Substitutions in a minibinder against a TfoX/Sxy family protein

The target is a TfoX/Sxy family protein from Bacteroidota.

Target sequence: MALNEKLMARVRELIAAEQYEAAEKKMFGGCCFMVNDKMCVCVRDSHIMVRLDPAGVDEALELPGASQMVMNGRTMTGYVYVDESALGTKKQLAWWVSRALAFNHLARSSKQKKK

Starting binder sequence: SLKKEIRKVVKEIMKEVRKVVKEENDDEETKKFLSFLSSAASEIGDDFLDTDDPDDVYDDWMDFLADNLNEKEQKIVRSVFEEIKEKAKELKKR

The two are predicted to dock like this:
Amino acid sequence: MALNEKLMARVRELIAAEQYEAAEKKMFGGCCFMVNDKMCVCVRDSHIMVRLDPAGVDEALELPGASQMVMNGRTMTGYVYVDESALGTKKQLAWWVSRALAFNHLARSSKQKKK
Amino acid sequence: SLKKEIRKVVKEIMKEVRKVVKEENDDEETKKFLSFLSSAASEIGDDFLDTDDPDDVYDDWMDFLADNLNEKEQKIVRSVFEEIKEKAKELKKR
């Protein structure tokens, strides 16, 4: 799998600009930005995968380049793919990153309970 | 290579899981779940080899999947991932 270093750098900068710290892990077929030990945004070769509030997914899917994540016929509720072609501007990418960060405190993580 | 070996182990585990699960129920929903599980098992197998903390990888994968699995499915997935994790650890020791 090829790493999209340019898109990764753009996502990294946006997360930092919102004053979050992220760990970068090679998982889920890409480079996943983990915020508060929770998957937030995963950068793949030509798209990102974002973890969003399920209540907001229908609205998000109306935007260009967005599609519902499906894993071999199974709908992955709360996960949206966004084509890189729809992420050409800082504003476009920031919309998705901000929404994923806004959901982050509600996202499931077993690691938060171990503290 | 270790990735070639873990992928072979994953295929063997999935062969047994498909046999057991299909004996209980062989409808279209079960077939879709098994296809999904096979894909996920292949991916986590590679991730287990690339980590110094396999329990961390396991937890991240379960957090990724859990809201999209019912209780029966979660039990099967946990069992499969635990077995793959242990096999990956055995392969890395040699």

All structures and effects described here are computed predictions, plausible but not verified by experiment.

1. Does the S35T mutant show enhanced affinity over the starting design, the first baseline? Prediction: No, comparable. Binder Ser35, in helix 2, hydrogen-bonds to target Asn72 through both backbone and side chain, whereas the branched Thr35 only grazes it. Binder Ser39 picks up a hydrogen bond to the same asparagine, which may compensate. The substitution is not kept.

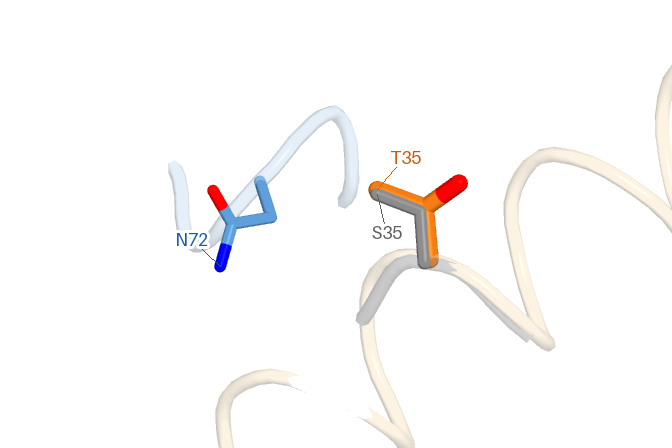
S35T beside target Asn72, with the old side chain in gray, the new one in orange and the target residue in blue. Only one of the repeated predictions is pictured each time, with dashes for its possible hydrogen bonds; the text counts only contacts that most of the models share.

2. Would D47E+A66L be a stronger or a weaker candidate for binding the target? Prediction: Weaker than the baseline, it seems. Binder Glu47 rests against target Met27 as the aspartate does, while Leu66, in binder helix 3, gives up alanine's faint contact with target Arg108. The backbone hydrogen bond from binder Ser35 to target Asn72 also disappears, but these small changes do not clearly explain the decline.

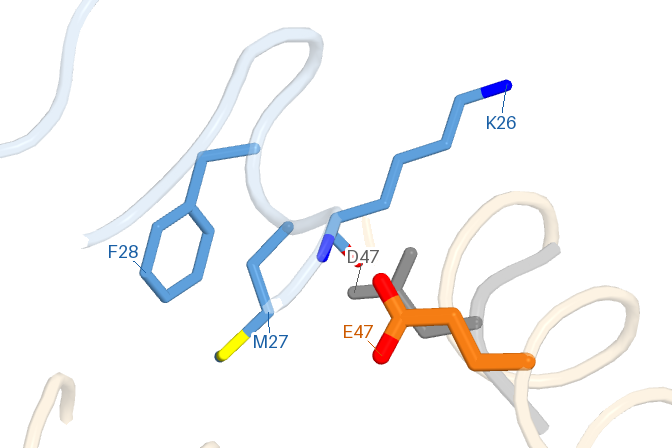
D47E with target Lys26, Met27 and Phe28.

3. Is F36I+E43F tolerated without loss of affinity? Prediction: No, much affinity is lost. In the baseline, binder Phe36 lies against target Met71 and Arg74, and binder Glu43 just brushes target Gly29. The mutant cannot be placed reliably on the target, so its contacts are unknown. Removing the ring at 36 could be responsible, as could adding one at 43.

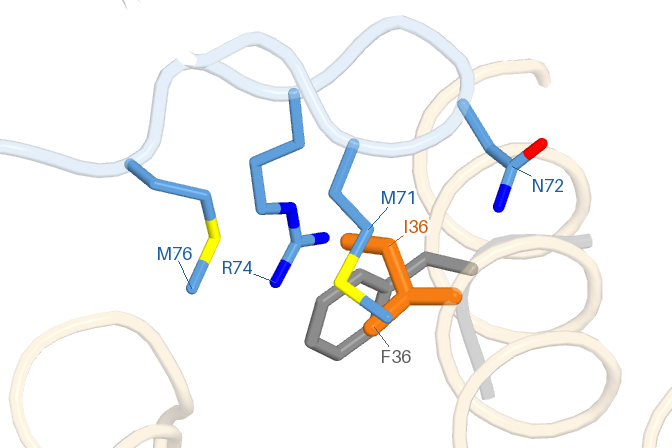
F36I with target Met71, Asn72, Arg74 and Met76.

4. Does E43H+D63R show enhanced affinity over the baseline? Prediction: No, diminished. Binder Glu43 is peripheral, but binder Asp63 sits against target Ser109 and hydrogen-bonds to the backbone of target Ser110. How the mutant docks is uncertain. An arginine may be unwelcome near the positively charged target Arg108 and Lys111, although its effect cannot be separated from the histidine's.

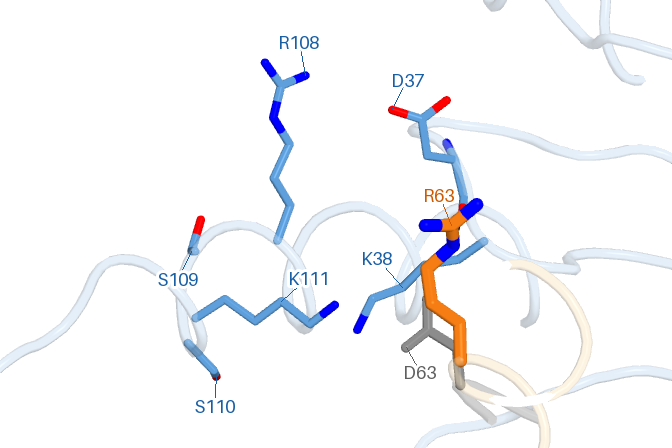
D63R with target Asp37, Lys38 and Arg108 through Lys111.

5. Would N68K+E73F make a stronger or a weaker binder? Prediction: Far weaker, it seems. Asn68, in a binder loop, contacts target Met76 and hydrogen-bonds to target Arg74 and Thr77, while binder Glu73, in helix 4, forms a salt bridge with that arginine. No dependable arrangement emerges for the mutant. Phenylalanine cannot keep the salt bridge, and a long, positive lysine probably fits this target loop poorly.

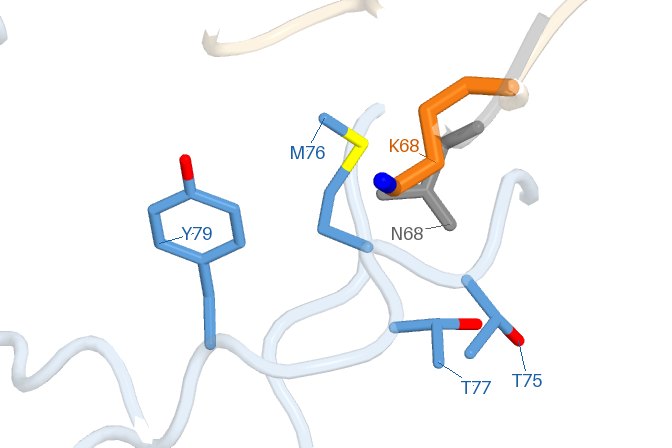
N68K with target Thr75, Met76, Thr77 and Tyr79.

6. Is F33V+A66L tolerated without loss of affinity? Prediction: Yes, with affinity about unchanged. Binder Phe33 hardly reaches target Arg74, whereas Val33 settles against both it and target Met71. In exchange, binder Phe36 leaves that arginine, binder Ser35 loses its backbone bond to target Asn72, and binder Leu66 again finds no lasting partner. Gains and losses may cancel, and the starting design remains the baseline.

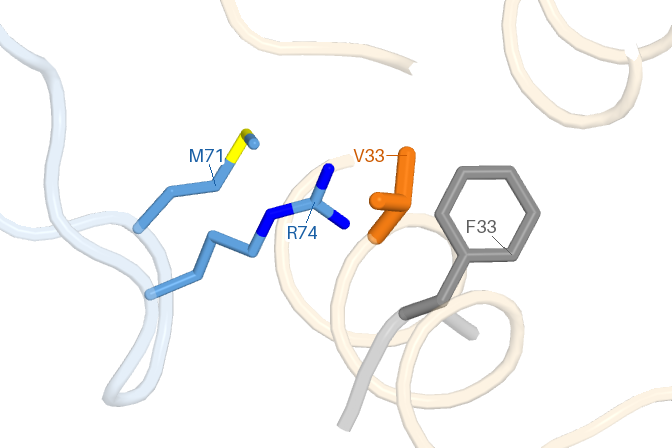
F33V with target Met71 and Arg74.

7. Does S39H+T51S show enhanced affinity over the baseline? Prediction: Yes, enhanced. Binder Ser39 only skims target Met71 and Asn72, while the larger His39 packs against both. Binder loop position 51 has no persistent target contact before or after. The ring's extra reach is thus the likelier explanation, though neither substitution is tested alone. Both enter the baseline.

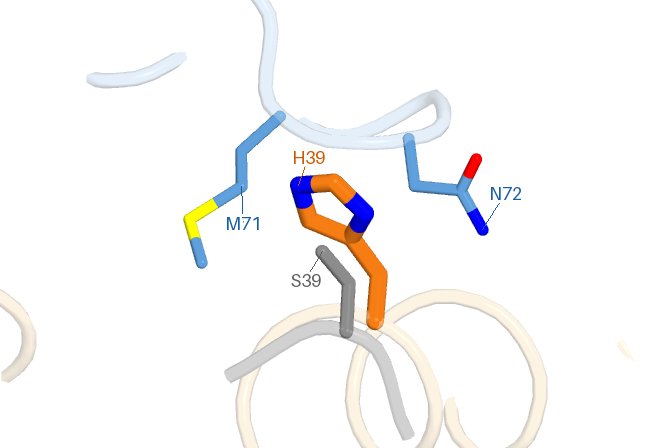
S39H with target Met71 and Asn72.

8. Would D56E+L69Y be a stronger or a weaker candidate? Prediction: Much weaker, it seems. Binder Glu56 keeps the aspartate's salt bridges to target Lys25 and Lys111 and adds packing, and binder Tyr69 meets target Arg74 more fully than leucine does. However, binder Asn68 loses its hydrogen bonds to target Thr77. Disturbing these may cost more than the added packing returns.

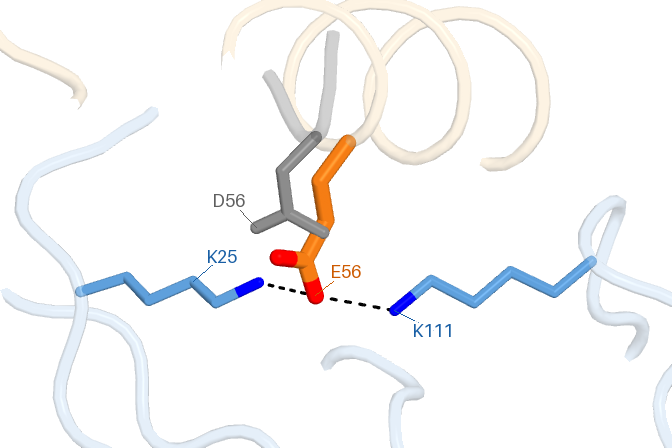
D56E with target Lys25 and Lys111.

9. Is F64L+N68S tolerated without loss of affinity? Prediction: Yes, and affinity even improves. Binder Leu64 retains target Phe28 and Tyr79 but gives up phenylalanine's contacts with target Met49, Met69 and Met76, and binder Trp61 leaves target Met27. Binder Ser68 lacks asparagine's bond to the side chain of target Thr77, yet keeps the one to its backbone and adds another to the backbone of target Thr75. A closer fit to this loop may outweigh the lost packing. The pair is carried forward.

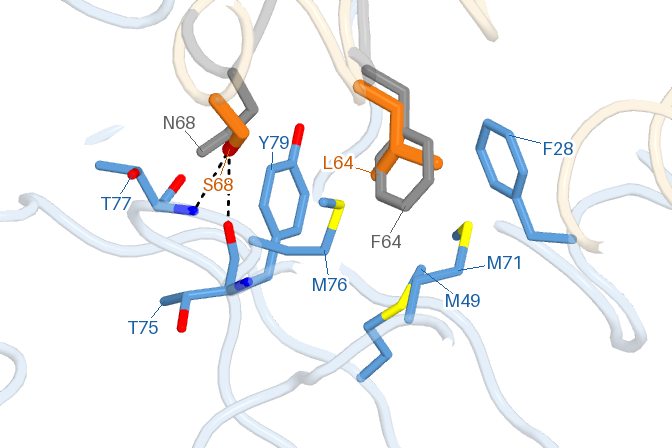
F64L+N68S with target Phe28, Met49, Met71, Thr75, Met76, Thr77 and Tyr79.

10. Does H39W+D67N enhance affinity over the new baseline? Prediction: No, it diminishes it. Binder Trp39 covers target Met71 and Asn72 as histidine does. Binder Asn67 leans on target Thr77 but lacks the aspartate's light contact with target Arg108. Despite some new packing elsewhere, binder Trp61 parts from target Met71. That loss, or the removal of a negative charge near the arginine, may account for the decline.

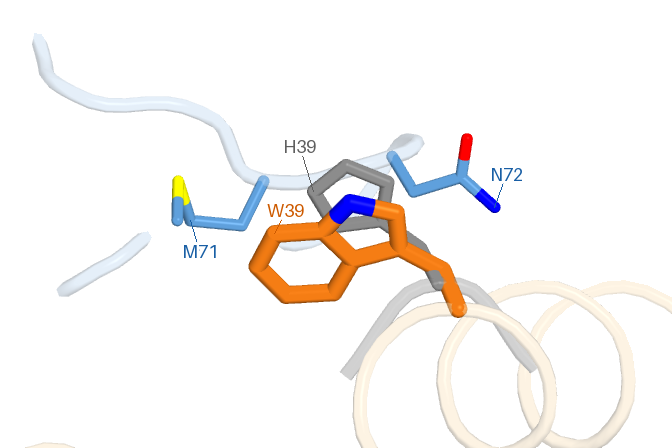
H39W with target Met71 and Asn72.

11. Would W61Y+D67L bind more strongly or more weakly? Prediction: Far more weakly, it seems. Binder Trp61 spans target Phe28 and Met71, whereas Tyr61 reaches target Met27 and Phe28. Binder Leu67 scarcely meets target Thr77 and offers no charge to target Arg108. Binder Asp47 and Leu65 also lose target Met27 and Met76, respectively. The hydrophobic center of the interface may be loosened, though either substitution could contribute.

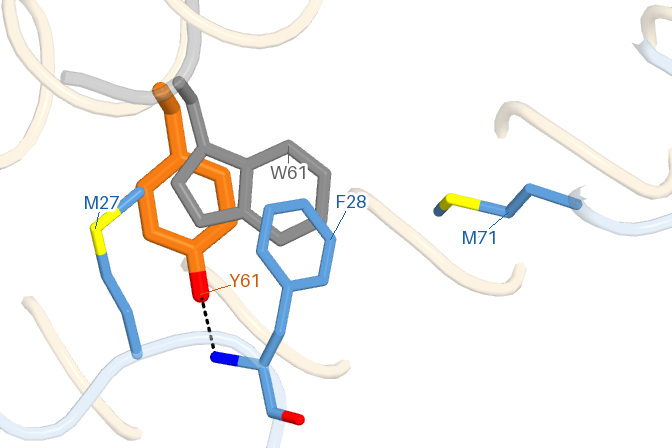
W61Y with target Met27, Phe28 and Met71.

12. Is D50S+V57Y tolerated without loss of affinity? Prediction: No, affinity is lost. Binder Tyr57 keeps valine's contact with target Met27 and adds packing against target Lys26 and a hydrogen bond to its backbone. Binder Ser50, however, forfeits the aspartate's salt bridge to that lysine. The charge pair may be worth more than the new contacts, and the baseline stands.

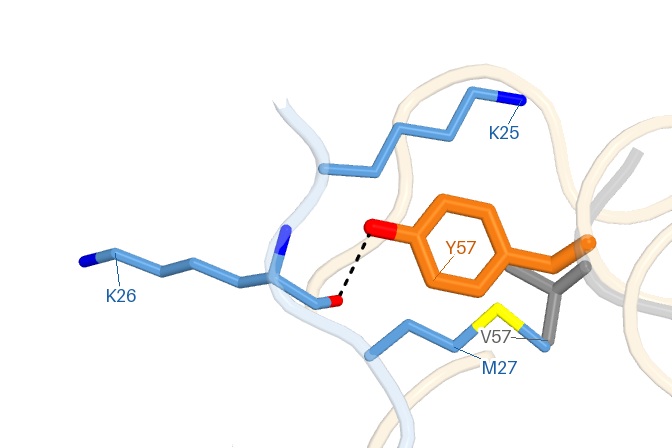
V57Y with target Lys25, Lys26 and Met27.

13. Does D59Y+L64F show enhanced affinity over the baseline? Prediction: No, comparable. Binder Tyr59 lies along target Lys111 as the aspartate does, and the restored binder Phe64 adds target Met49, Met69, Met71 and Met76 to leucine's partners. This hints that the earlier F64L+N68S gain owes more to the serine, although D59Y clouds the comparison. Neither substitution is kept.

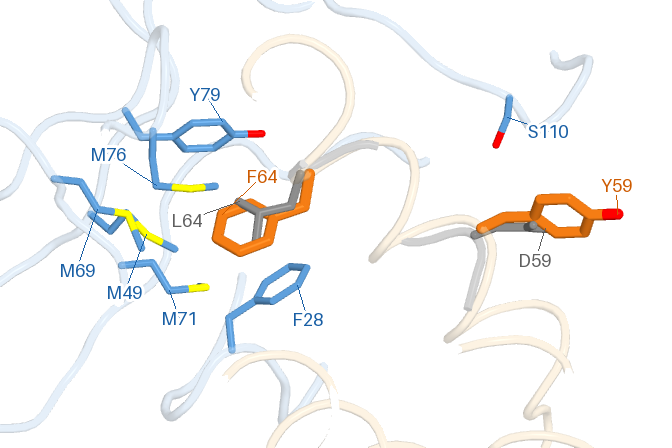
D59Y+L64F with target Phe28, Met49, Met69, Met71, Met76, Tyr79 and Ser110.

14. Would D60H be a stronger or a weaker candidate for binding? Prediction: Stronger, it seems. Binder Asp60, in helix 3, forms salt bridges with target Lys25 and Lys111 and touches target Met27. His60 drops the bridges, keeps that methionine and reaches target Met34 and Lys38. Binder Asp50, Leu64 and Ala66 gain packing too. A largely neutral ring probably suits this methionine-lined site better than a carboxylate, which is costly to shield from water. The substitution joins the baseline.

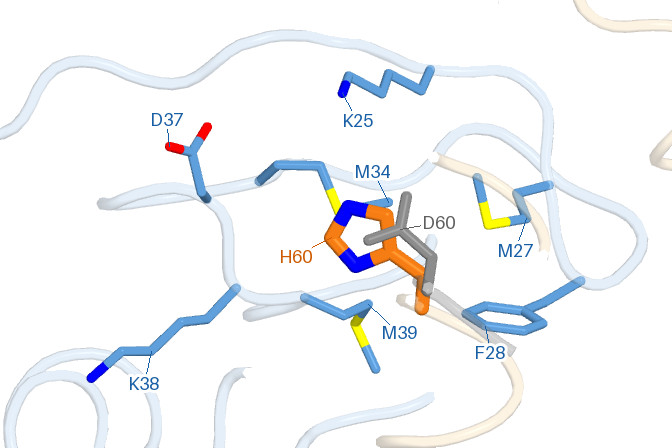
D60H among target residues including Lys25, Met27, Met34 and Lys38.

15. Is K8R+K32I tolerated without loss of affinity? Prediction: Yes, with affinity essentially unchanged. Neither binder lysine holds a target contact, nor does Arg8 in binder helix 1. Binder Ile32 gains target Gly73 while binder Leu69 slips off target Arg74, apparently an even trade. The baseline stays as it is.

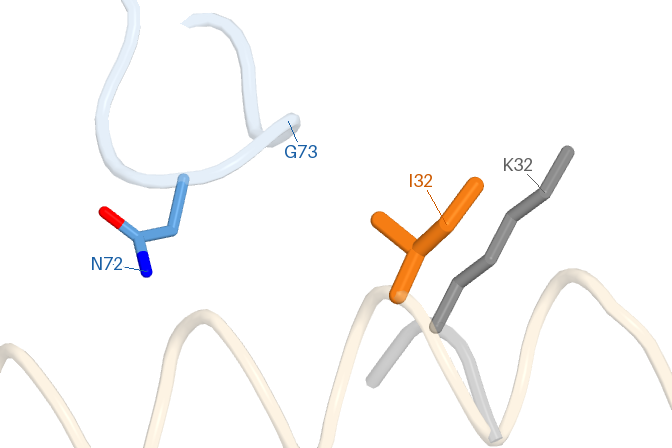
K32I with target Asn72 and Gly73.

16. Does L65F+L69N show enhanced affinity over the baseline? Prediction: No, greatly diminished. Binder Phe65 adds target Met71 to leucine's contact with target Met76, and binder Asn69 replaces packing against target Arg74 with a hydrogen bond. Binder Asp63 loses its packing against target Ser110. The contacts do not readily explain so large a drop, though crowding at 65 or lost hydrophobic support at 69 might. Both substitutions are discarded.

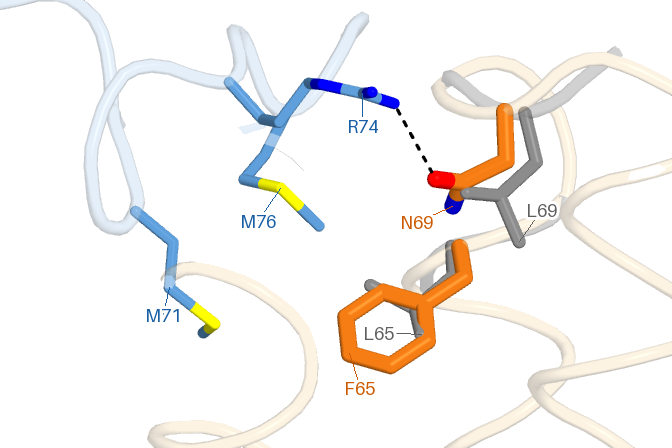
L65F+L69N with target Met71, Arg74 and Met76.

The best design carries S39H+T51S+D60H+F64L+N68S. Its interface is modelled with confidence, and it is predicted to bind far better than the starting design.

Final binder sequence: SLKKEIRKVVKEIMKEVRKVVKEENDDEETKKFLSFLSHAASEIGDDFLDSDDPDDVYDHWMDLLADSLNEKEQKIVRSVFEEIKEKAKELKKR

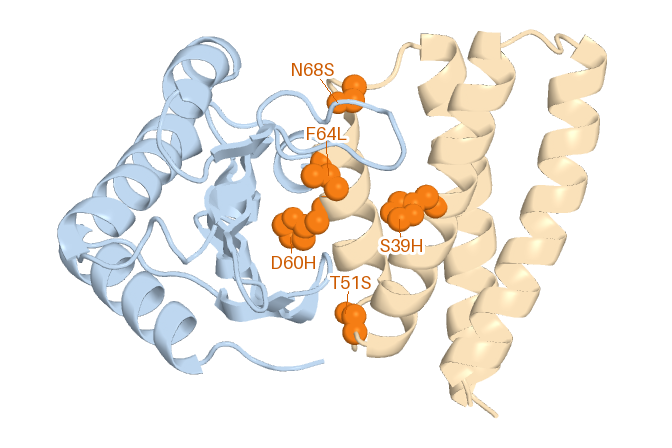
The whole final complex, with the target in pale blue, the binder in pale orange and side chains that differ from the start as orange spheres.

What does this target want from a binder? The predictions favor a hydrophobic center on binder helix 3, with Trp61, Leu65 and leucine or perhaps phenylalanine at 64 covering target Phe28, Tyr79 and nearby methionines. Beside them, histidine is preferred to aspartate at binder position 60, the only gain traced to a single substitution. The target loop from Met71 to Thr77 appears to suit rings at binder positions 36 and 39, a small hydrogen-bonding serine at 68 and leucine at 69. Around this center, binder Asp50, Asp56, Asp59, Asp67 and Glu73 pair with target lysines and arginines, and binder Asp63 hydrogen-bonds to target Ser110.

The predictions argue against shrinking binder Phe36 or Trp61, replacing binder Leu69, or removing the acids at binder positions 50, 63, 67 and 73, although each warning rests on paired substitutions. They also give little reason to add bulk for its own sake, since several mutants gain contacts and are still expected to bind more weakly.